# Fitting a nanobody to a helical face of a TolC family protein

How does a binder grip a surface that is charged in one place and oily in the next? The helical face considered here, on a TolC family protein from a Verrucomicrobiota bacterium, sets acidic and basic side chains near aromatic rings, aliphatic groups and amides. Whatever covers its polar groups has to make up for the water it displaces.

All structures and binding effects here come from modeling, and none has been tested by experiment.

Target sequence: MTEQKMRDEISRQVVEAFTRFQSLNEQIDAAARALDAAEEGLRLAQTRKDFAVGIVLETIQAEQDLTRTRLDYFKVIVEFNKAQYALSKATGKL

Starting nanobody: QVQLQESGGGSVQAGGSLKLSCAASGRTSRLLSMGWFRQAPGQDREFVATIEDDGSTDYADSVKGRFTISRDNAKNTGYLQMNSLKPEDTAVYYCAASRAWVPGDPEFWPYWGQGTQVTVSS

Folding the sequences together gives this model.
């Protein structure tokens, strides 16, 4: 591989990585918003149950939604960290 | 979104100390990482220190033992205590934050302050 082809390949990888990290940061922000909303949903369900205007099922559903939203949030964080590591290995920045 | 505002920069003689603050506002939930970076004229922005939400820290070798990063999660504020300052520490210091755990490469950090000047004279 010529030196010019190596420079072109690295430049393409940097542009692709920048676009991917911008997208992943947007996904992290959206997942954080969803998680905040799920946490508020559980708080409200618990408050309604405490004041005898809600039922246990509402709290169970809110707990399930929170668990799912937590998993989604950490999956995006894991994808972000995998992308970081892959770029660092490819460019020798480790 | 998240806005970061640095303060505490200024001029000091070599051997002196400064404490930088970084106040986060806006949607500040789940800022898992906060960090400090610096940029001297004509150079790339470089890593100084990071602190995670659990208190774990990491430092650039050039500042270990002299700088201490901390954060107050209740106030959404990060701090950088800079002791034994050297002329080589002269730079614009930037606060950064992320909702992920991120390494010290500036390219991975989505939220940045505008920077505060630190000048250390001989």
């Amino acid at each position: 591989m010529t030196e010019q082809k190596m420079r072109d390949e690295i430049s393409r990888q940097v542009v692709e990585a920048f676009t991917r990290f911008q997208s992943l940061n947007e996904q992290i922000d959206a997942a954080a918003r969803a998680l905040d909303a799920a946490e508020e949903g559980l708080r409200l369900a618990q408050t309604r149950k405490d004041f005898a205007v809600g039922i246990v099922l509402e709290t169970i559903q809110a707990e399930q939604d929170l668990t799912r939203t937590r998993l989604d949030y950490f999956k995006v964080i894991v994808e972000f960290n995998k992308a970081q590591y892959a770029l660092s290995k490819a460019t020798g920045k480790l | 979104q998240v806005q970061l505002q640095e303060s505490g920069g200024g001029s000091v003689q070599a051997g002196g100390s400064l404490k930088l603050s970084c106040a986060a506002s806006g949607r500040t939930s789940r800022l898992l990482s906060m960090g400090w970076f610096r940029q001297a004229p004509g150079q790339d922005r470089e890593f100084v220190a990071t602190i995670e939400d659990d208190g774990s820290t990491d430092y650039a070798d050039s500042v270990k033992g002299r700088f201490t990063i901390s954060r107050d999660n209740a106030k959404n504020t990060g701090y950088l205590q800079m002791n034994s300052l050297k002329p080589e520490d002269t730079a614009v210091y930037y606060c950064a934050a992320s909702r992920a755990w991120v390494p010290g490469d500036p390219e991975f950090w989505p939220y940045w302050g505008q920077g505060t000047q630190v000048t250390v004279s001989s």

Residues are numbered sequentially along each chain, without an antibody numbering scheme. Each design is made from, and compared with, the best so far, called the working design.

## F108H + Y111L

In the nanobody's CDR3, F108 rests on target F21, Q84 and L87, while Y111 grazes target D29. What happens with histidine and leucine in their places?

Computed binding drops sharply, and no reliable pose emerges. A polar ring may suit the oily F21 and L87 poorly, though either mutation could be responsible.

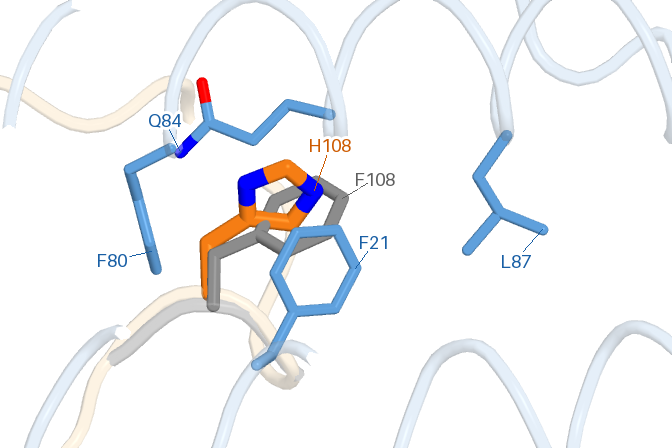
F108H overlaid on the earlier pose near target F21, Q84 and L87, with the old side chain gray, the new orange and target residues blue. These views use one predicted model apiece and draw its polar contacts as dashes; the text follows the consensus of the predictions, so the two can differ.

## R27F + R30H

Both arginines sit in CDR1. R27 pairs with target D36 but lies against the like-charged R33; R30 pairs with D36 and E39 and contacts A32, L35 and Y73. How do two rings compare?

The design ranks about level, so the working design stays. F27 lies on target A32, R33 and D36. H30 meets A32 and L35, and its backbone hydrogen-bonds to Y73. Binder P110 loses target N25. New packing and relief of repulsion may offset the lost salt bridges.

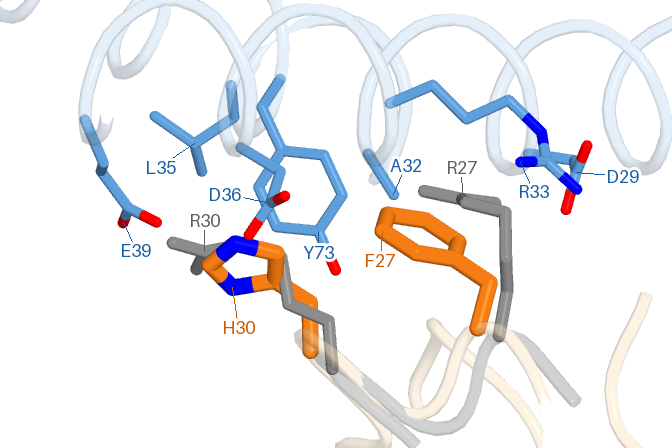
R27F and R30H near target A32, R33, D36 and E39.

## R27Q + R30D

What if the same arginines, both paired with target D36, become glutamine and aspartate?

The design is predicted to bind far worse, and its placement is uncertain. D30 would bring negative charge toward target D36 and E39, a plausible source of repulsion.

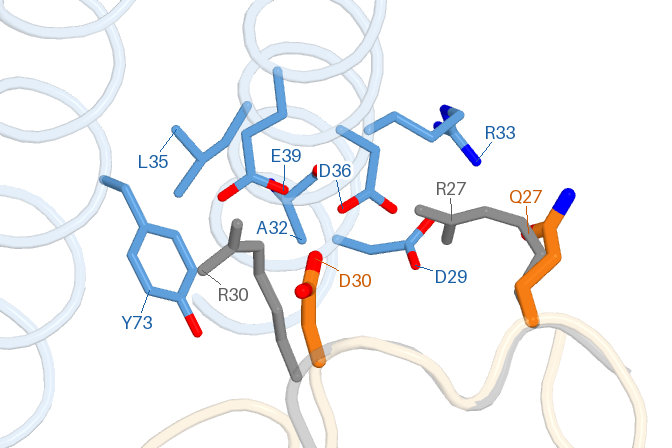
R27Q and R30D overlaid on the earlier pose near target R33, D36 and E39.

## R30F

Binder R30 both packs against the target and pairs with its acids. What does phenylalanine alone do here?

It ranks lower, with no dependable pose. Unlike arginine or histidine, this ring offers no polar group to an acidic neighborhood, which may explain the loss.

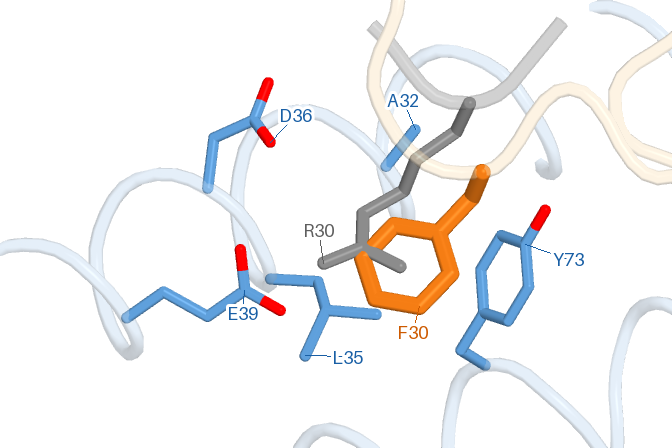
R30F near target L35, D36, E39 and Y73.

## R30G + F108H

Binder R30 reaches target D36 and E39, and F108 covers target F21 and L87. How do glycine and histidine fare?

The pair is computed to be very unfavorable, and the pose is unresolved. Glycine removes a side chain at one end of the site while histidine adds polarity at the other, so both ends may suffer.

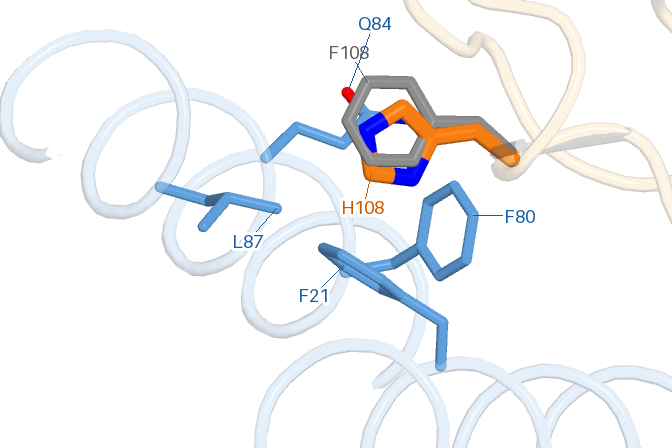
F108H overlaid on the earlier pose near target F21, F80, Q84 and L87.

## R30Q + W101N

CDR3's W101 lies on target F74 and I77. What follows when it and the salt-bridging R30 both become amides?

Computed binding falls steeply, leaving no trustworthy pose. Glutamine lacks arginine's charge and asparagine lacks tryptophan's broad nonpolar face; either could matter.

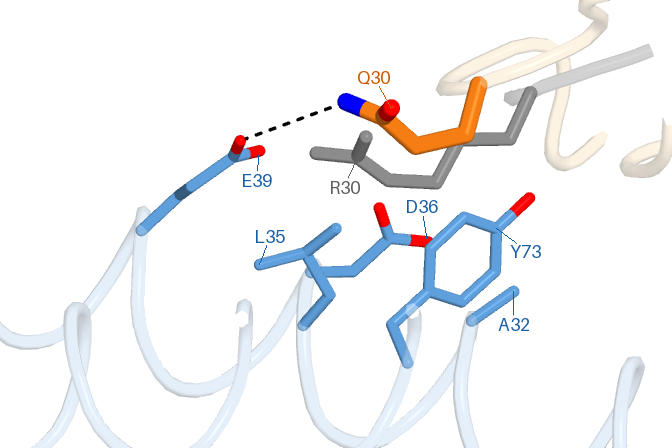
R30Q near target L35, D36, E39 and Y73.

## E107I + F108L

In CDR3, E107 only brushes target K93, while F108 contacts target F21, Q84 and L87. What do two branched aliphatic residues bring?

Computed binding goes up, and this becomes the working design. I107 reaches target A17 and F18. L108 keeps F21 and Q84 and adds a backbone hydrogen bond to N25, although binder R30 leaves target A32. Trading a little-used charge for nonpolar contact probably helps, but the mutations' shares cannot be separated.

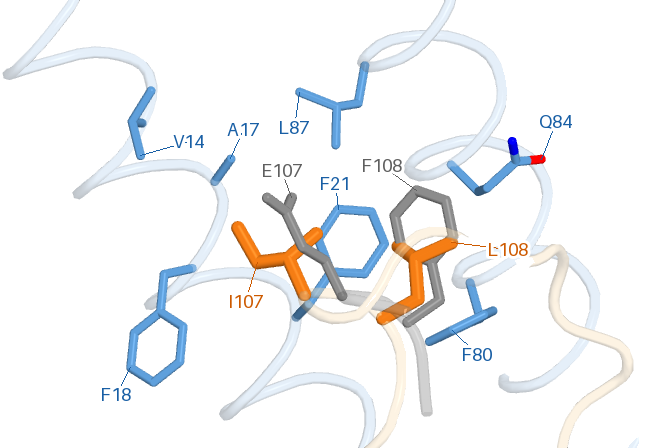
E107I and F108L near target A17, F18, F21 and Q84.

## R30S + L108F

Binder R30 still pairs with target D36 and E39, and L108 meets target F21, Q84 and N25. How does serine combine with a return to phenylalanine?

The design ranks far lower and has no convincing pose. Serine is probably too short to span both acids, and F108 may fit differently beside I107.

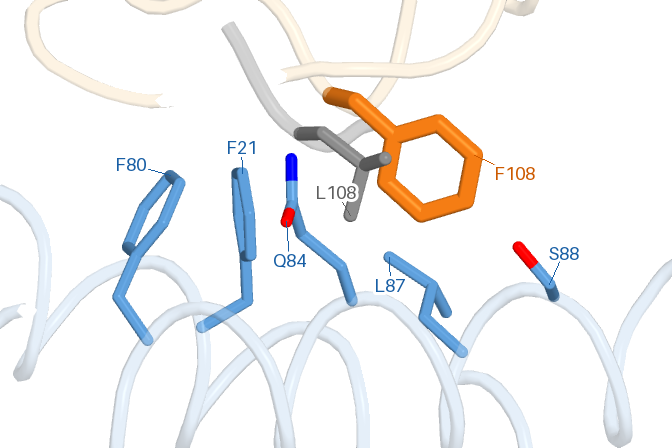
L108F near target F21, F80, Q84 and L87.

## R99K

CDR3's R99 lies on target I28, pairs with D29 and hydrogen-bonds to Y73 through its backbone. What is the effect of lysine, with the same charge?

This single mutation is predicted to diminish binding greatly, with no clear pose. Charge alone seems insufficient: arginine's reach and flat, multiply hydrogen-bonding tip probably matter.

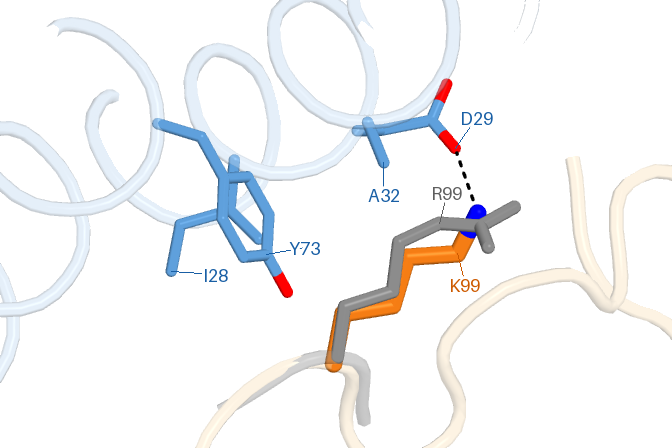
R99K near target I28, D29, A32 and Y73.

## S98D + V102A

Within CDR3, S98 skims target N25 and V102 rests on target F80. What comes of aspartate and alanine?

Predicted binding is much worse, and the model settles on no pose. Aspartate may place charge where nothing balances it, while alanine offers F80 less surface.

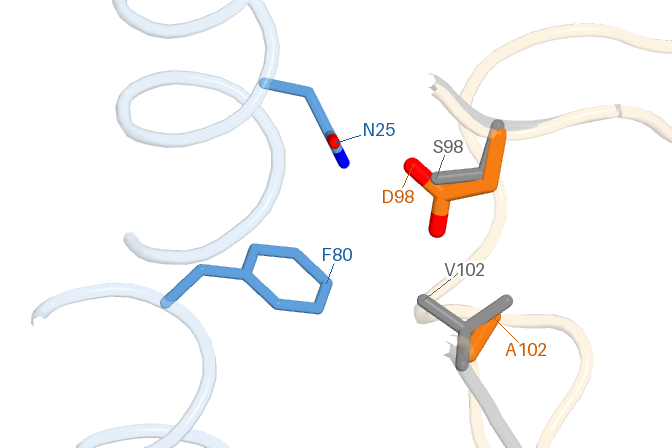
S98D and V102A overlaid on the earlier pose near target N25 and F80.

## L32N + V102P

CDR1's L32 hardly reaches target Y73, and V102 contacts target F80. How do asparagine and proline compare?

The pair is predicted to boost binding and is carried forward. N32 hydrogen-bonds to Y73, and P102 keeps the F80 contact. The new bond may help, as may a stiffer CDR3.

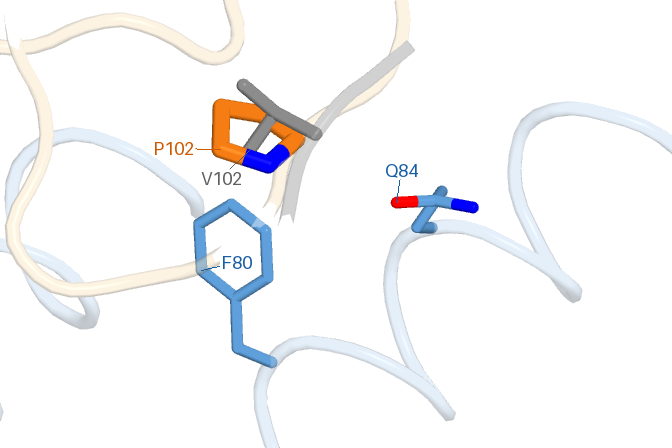
V102P near target F80 and Q84.

## R30Y + W101F

Binder R30 contacts target L35 and Y73 as well as both acids, and W101 now rests on target I77. What do tyrosine and phenylalanine make of these sites?

Computed binding is essentially unchanged, and neither mutation is kept. Y30 contacts target A32, L35, E39 and Y73, hydrogen-bonding to E39. F101 retains I77, and binder R27 lies close to the like-charged target R33. Tyrosine's hydroxyl may supply what F30 lacked.

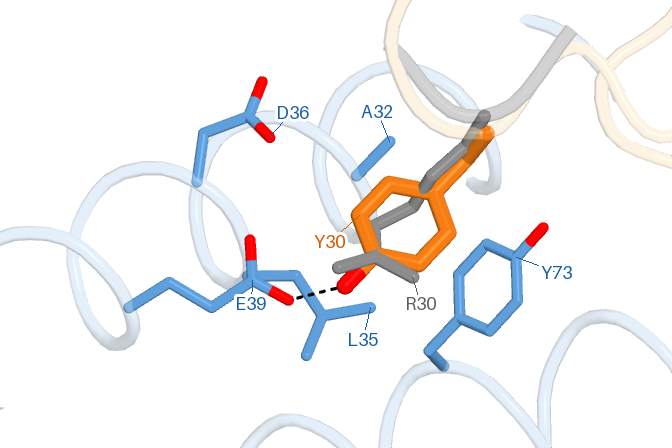
R30Y near target A32, L35, E39 and Y73.

## R27Y + Y111K

Binder R27 lies on target R33 and pairs with D36, while Y111 now hydrogen-bonds to target D29. What if one position loses a charge and the other gains one?

The design ranks about the same and is set aside. Y27 stays on R33 and hydrogen-bonds to D36; K111 forms a salt bridge with D29. Each acid keeps a partner, so the changes may balance.

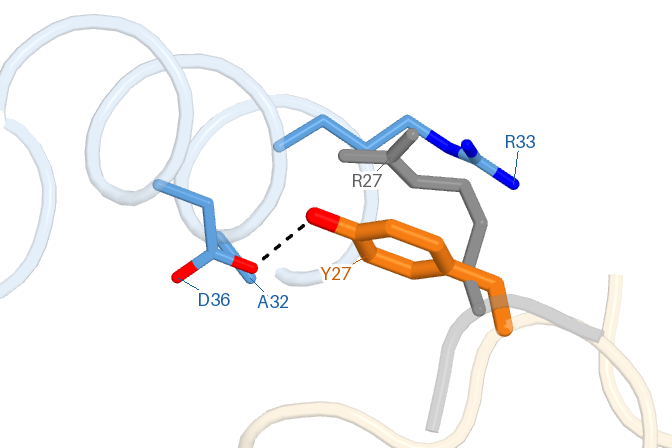
R27Y near target A32, R33 and D36.

## R30G + I107E

Binder R30 pairs with target D36 and E39, and I107 touches target A17. How does the design respond to glycine and glutamate?

Computed binding goes down heavily, with no credible pose. The likely costs are the missing salt bridges and a charge returned to the edge of an oily patch.

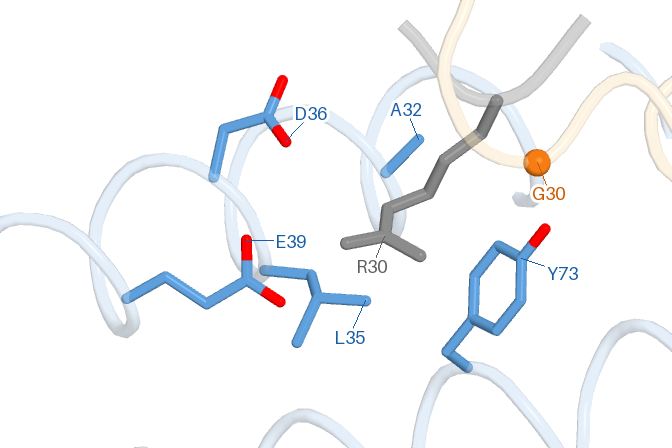
R30G near target L35, D36, E39 and Y73.

## R30K + W101V

With binder R30 on the target's acids and W101 on target I77, what do lysine and valine deliver?

The design ranks much lower, and its pose is indeterminate. Lysine may not reproduce arginine's geometry, or valine may be too small to reach I77.

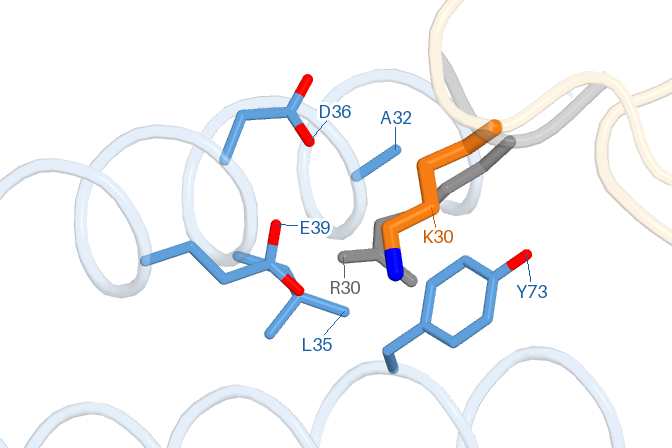
R30K overlaid on the earlier pose near target L35, D36, E39 and Y73.

## N32L + L108F

Binder N32 hydrogen-bonds to target Y73; L108 touches target F21 and bonds to N25 through its backbone. What happens when both revert?

The reversal is computed to be strongly unfavorable. L32 scarcely meets Y73, and F108 contacts F21, Q84 and L87 without the N25 bond. Losing two hydrogen bonds may outweigh the added packing.

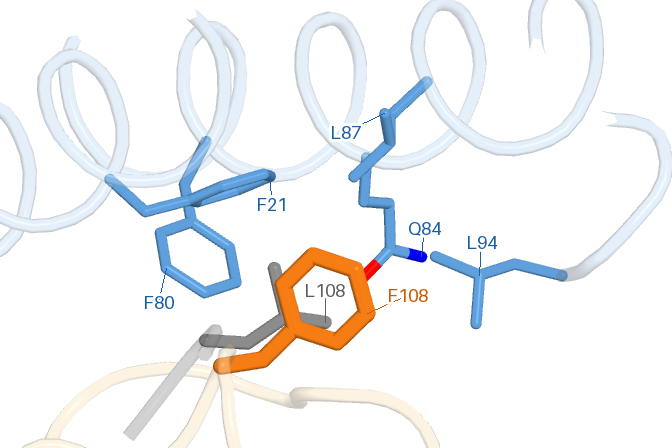
L108F near target F21, F80, Q84 and L87.

## P103R

CDR3's P103 leans on target Q84. What does arginine do there?

It is predicted to bind better and joins the working design. R103 still contacts Q84, and the backbones of both R103 and binder W101 now hydrogen-bond to it. No salt bridge appears, so the gain may come from removing proline, which frees a backbone NH and lets the loop adjust.

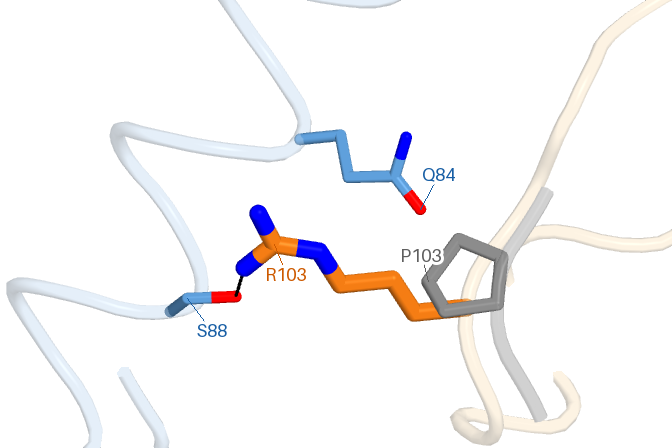
P103R near target Q84 and S88.

## A100Y + P110L

In CDR3, A100 sits on target F80 and P110 on target N25. How do larger side chains fare?

Computed binding goes down by a wide margin, so the working design stands. Y100 contacts target I77, F80 and N81, hydrogen-bonding to N81, and L110 keeps N25. However, binder W101 loses its bond to Q84, P102 leaves F80, and I107 leaves A17. Added bulk or the loss of proline probably shifts the loop.

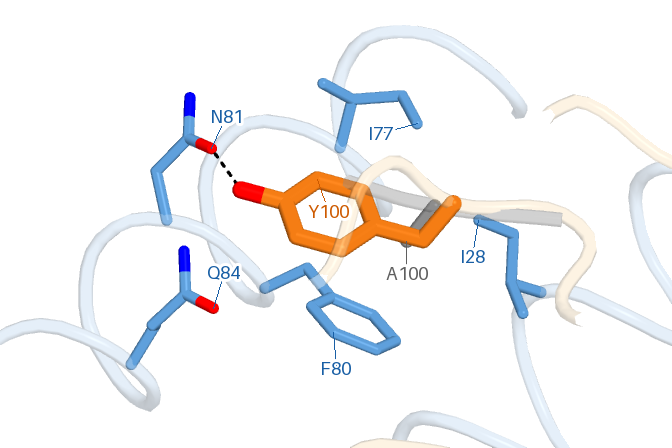
A100Y near target I77, F80, N81 and Q84.

## What this target wants from a binder

The best design carries L32N + V102P + P103R + E107I + F108L. It ranks far above the start, with a confidently modeled interface.

Final nanobody: QVQLQESGGGSVQAGGSLKLSCAASGRTSRLNSMGWFRQAPGQDREFVATIEDDGSTDYADSVKGRFTISRDNAKNTGYLQMNSLKPEDTAVYYCAASRAWPRGDPILWPYWGQGTQVTVSS

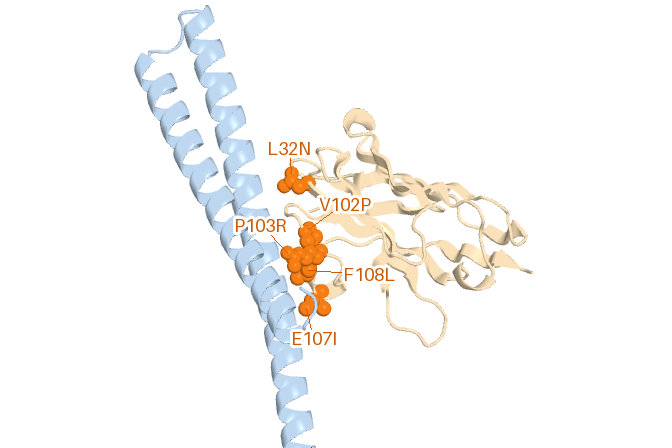
The final complex, with the target pale blue, the binder pale orange and the side chains that differ from the start as orange spheres.

At the acidic patch, the predictions favor binder R99 against target D29 and binder R30 against target D36 and E39. Histidine and tyrosine at 30 hold level in paired mutations, suggesting a need for a large, flat side chain with a polar group. Binder positions 27 and 111 appear more tolerant.

On the nonpolar surface, the predictions favor binder I107 and L108 over target A17, F18, F21 and L87, an aromatic residue at 101 on target I77, and compact A100 and P102 on target F80. Hydrogen bonds complete the fit: binder N32 to target Y73, and the CDR3 backbone to target N25, Y73 and Q84.

The modeling argues against lysine at binder position 99 and phenylalanine at 30. Less certainly, since these came in pairs, it disfavors small or acidic residues at 30, histidine at 108, small residues at 101, and added bulk that displaces CDR3.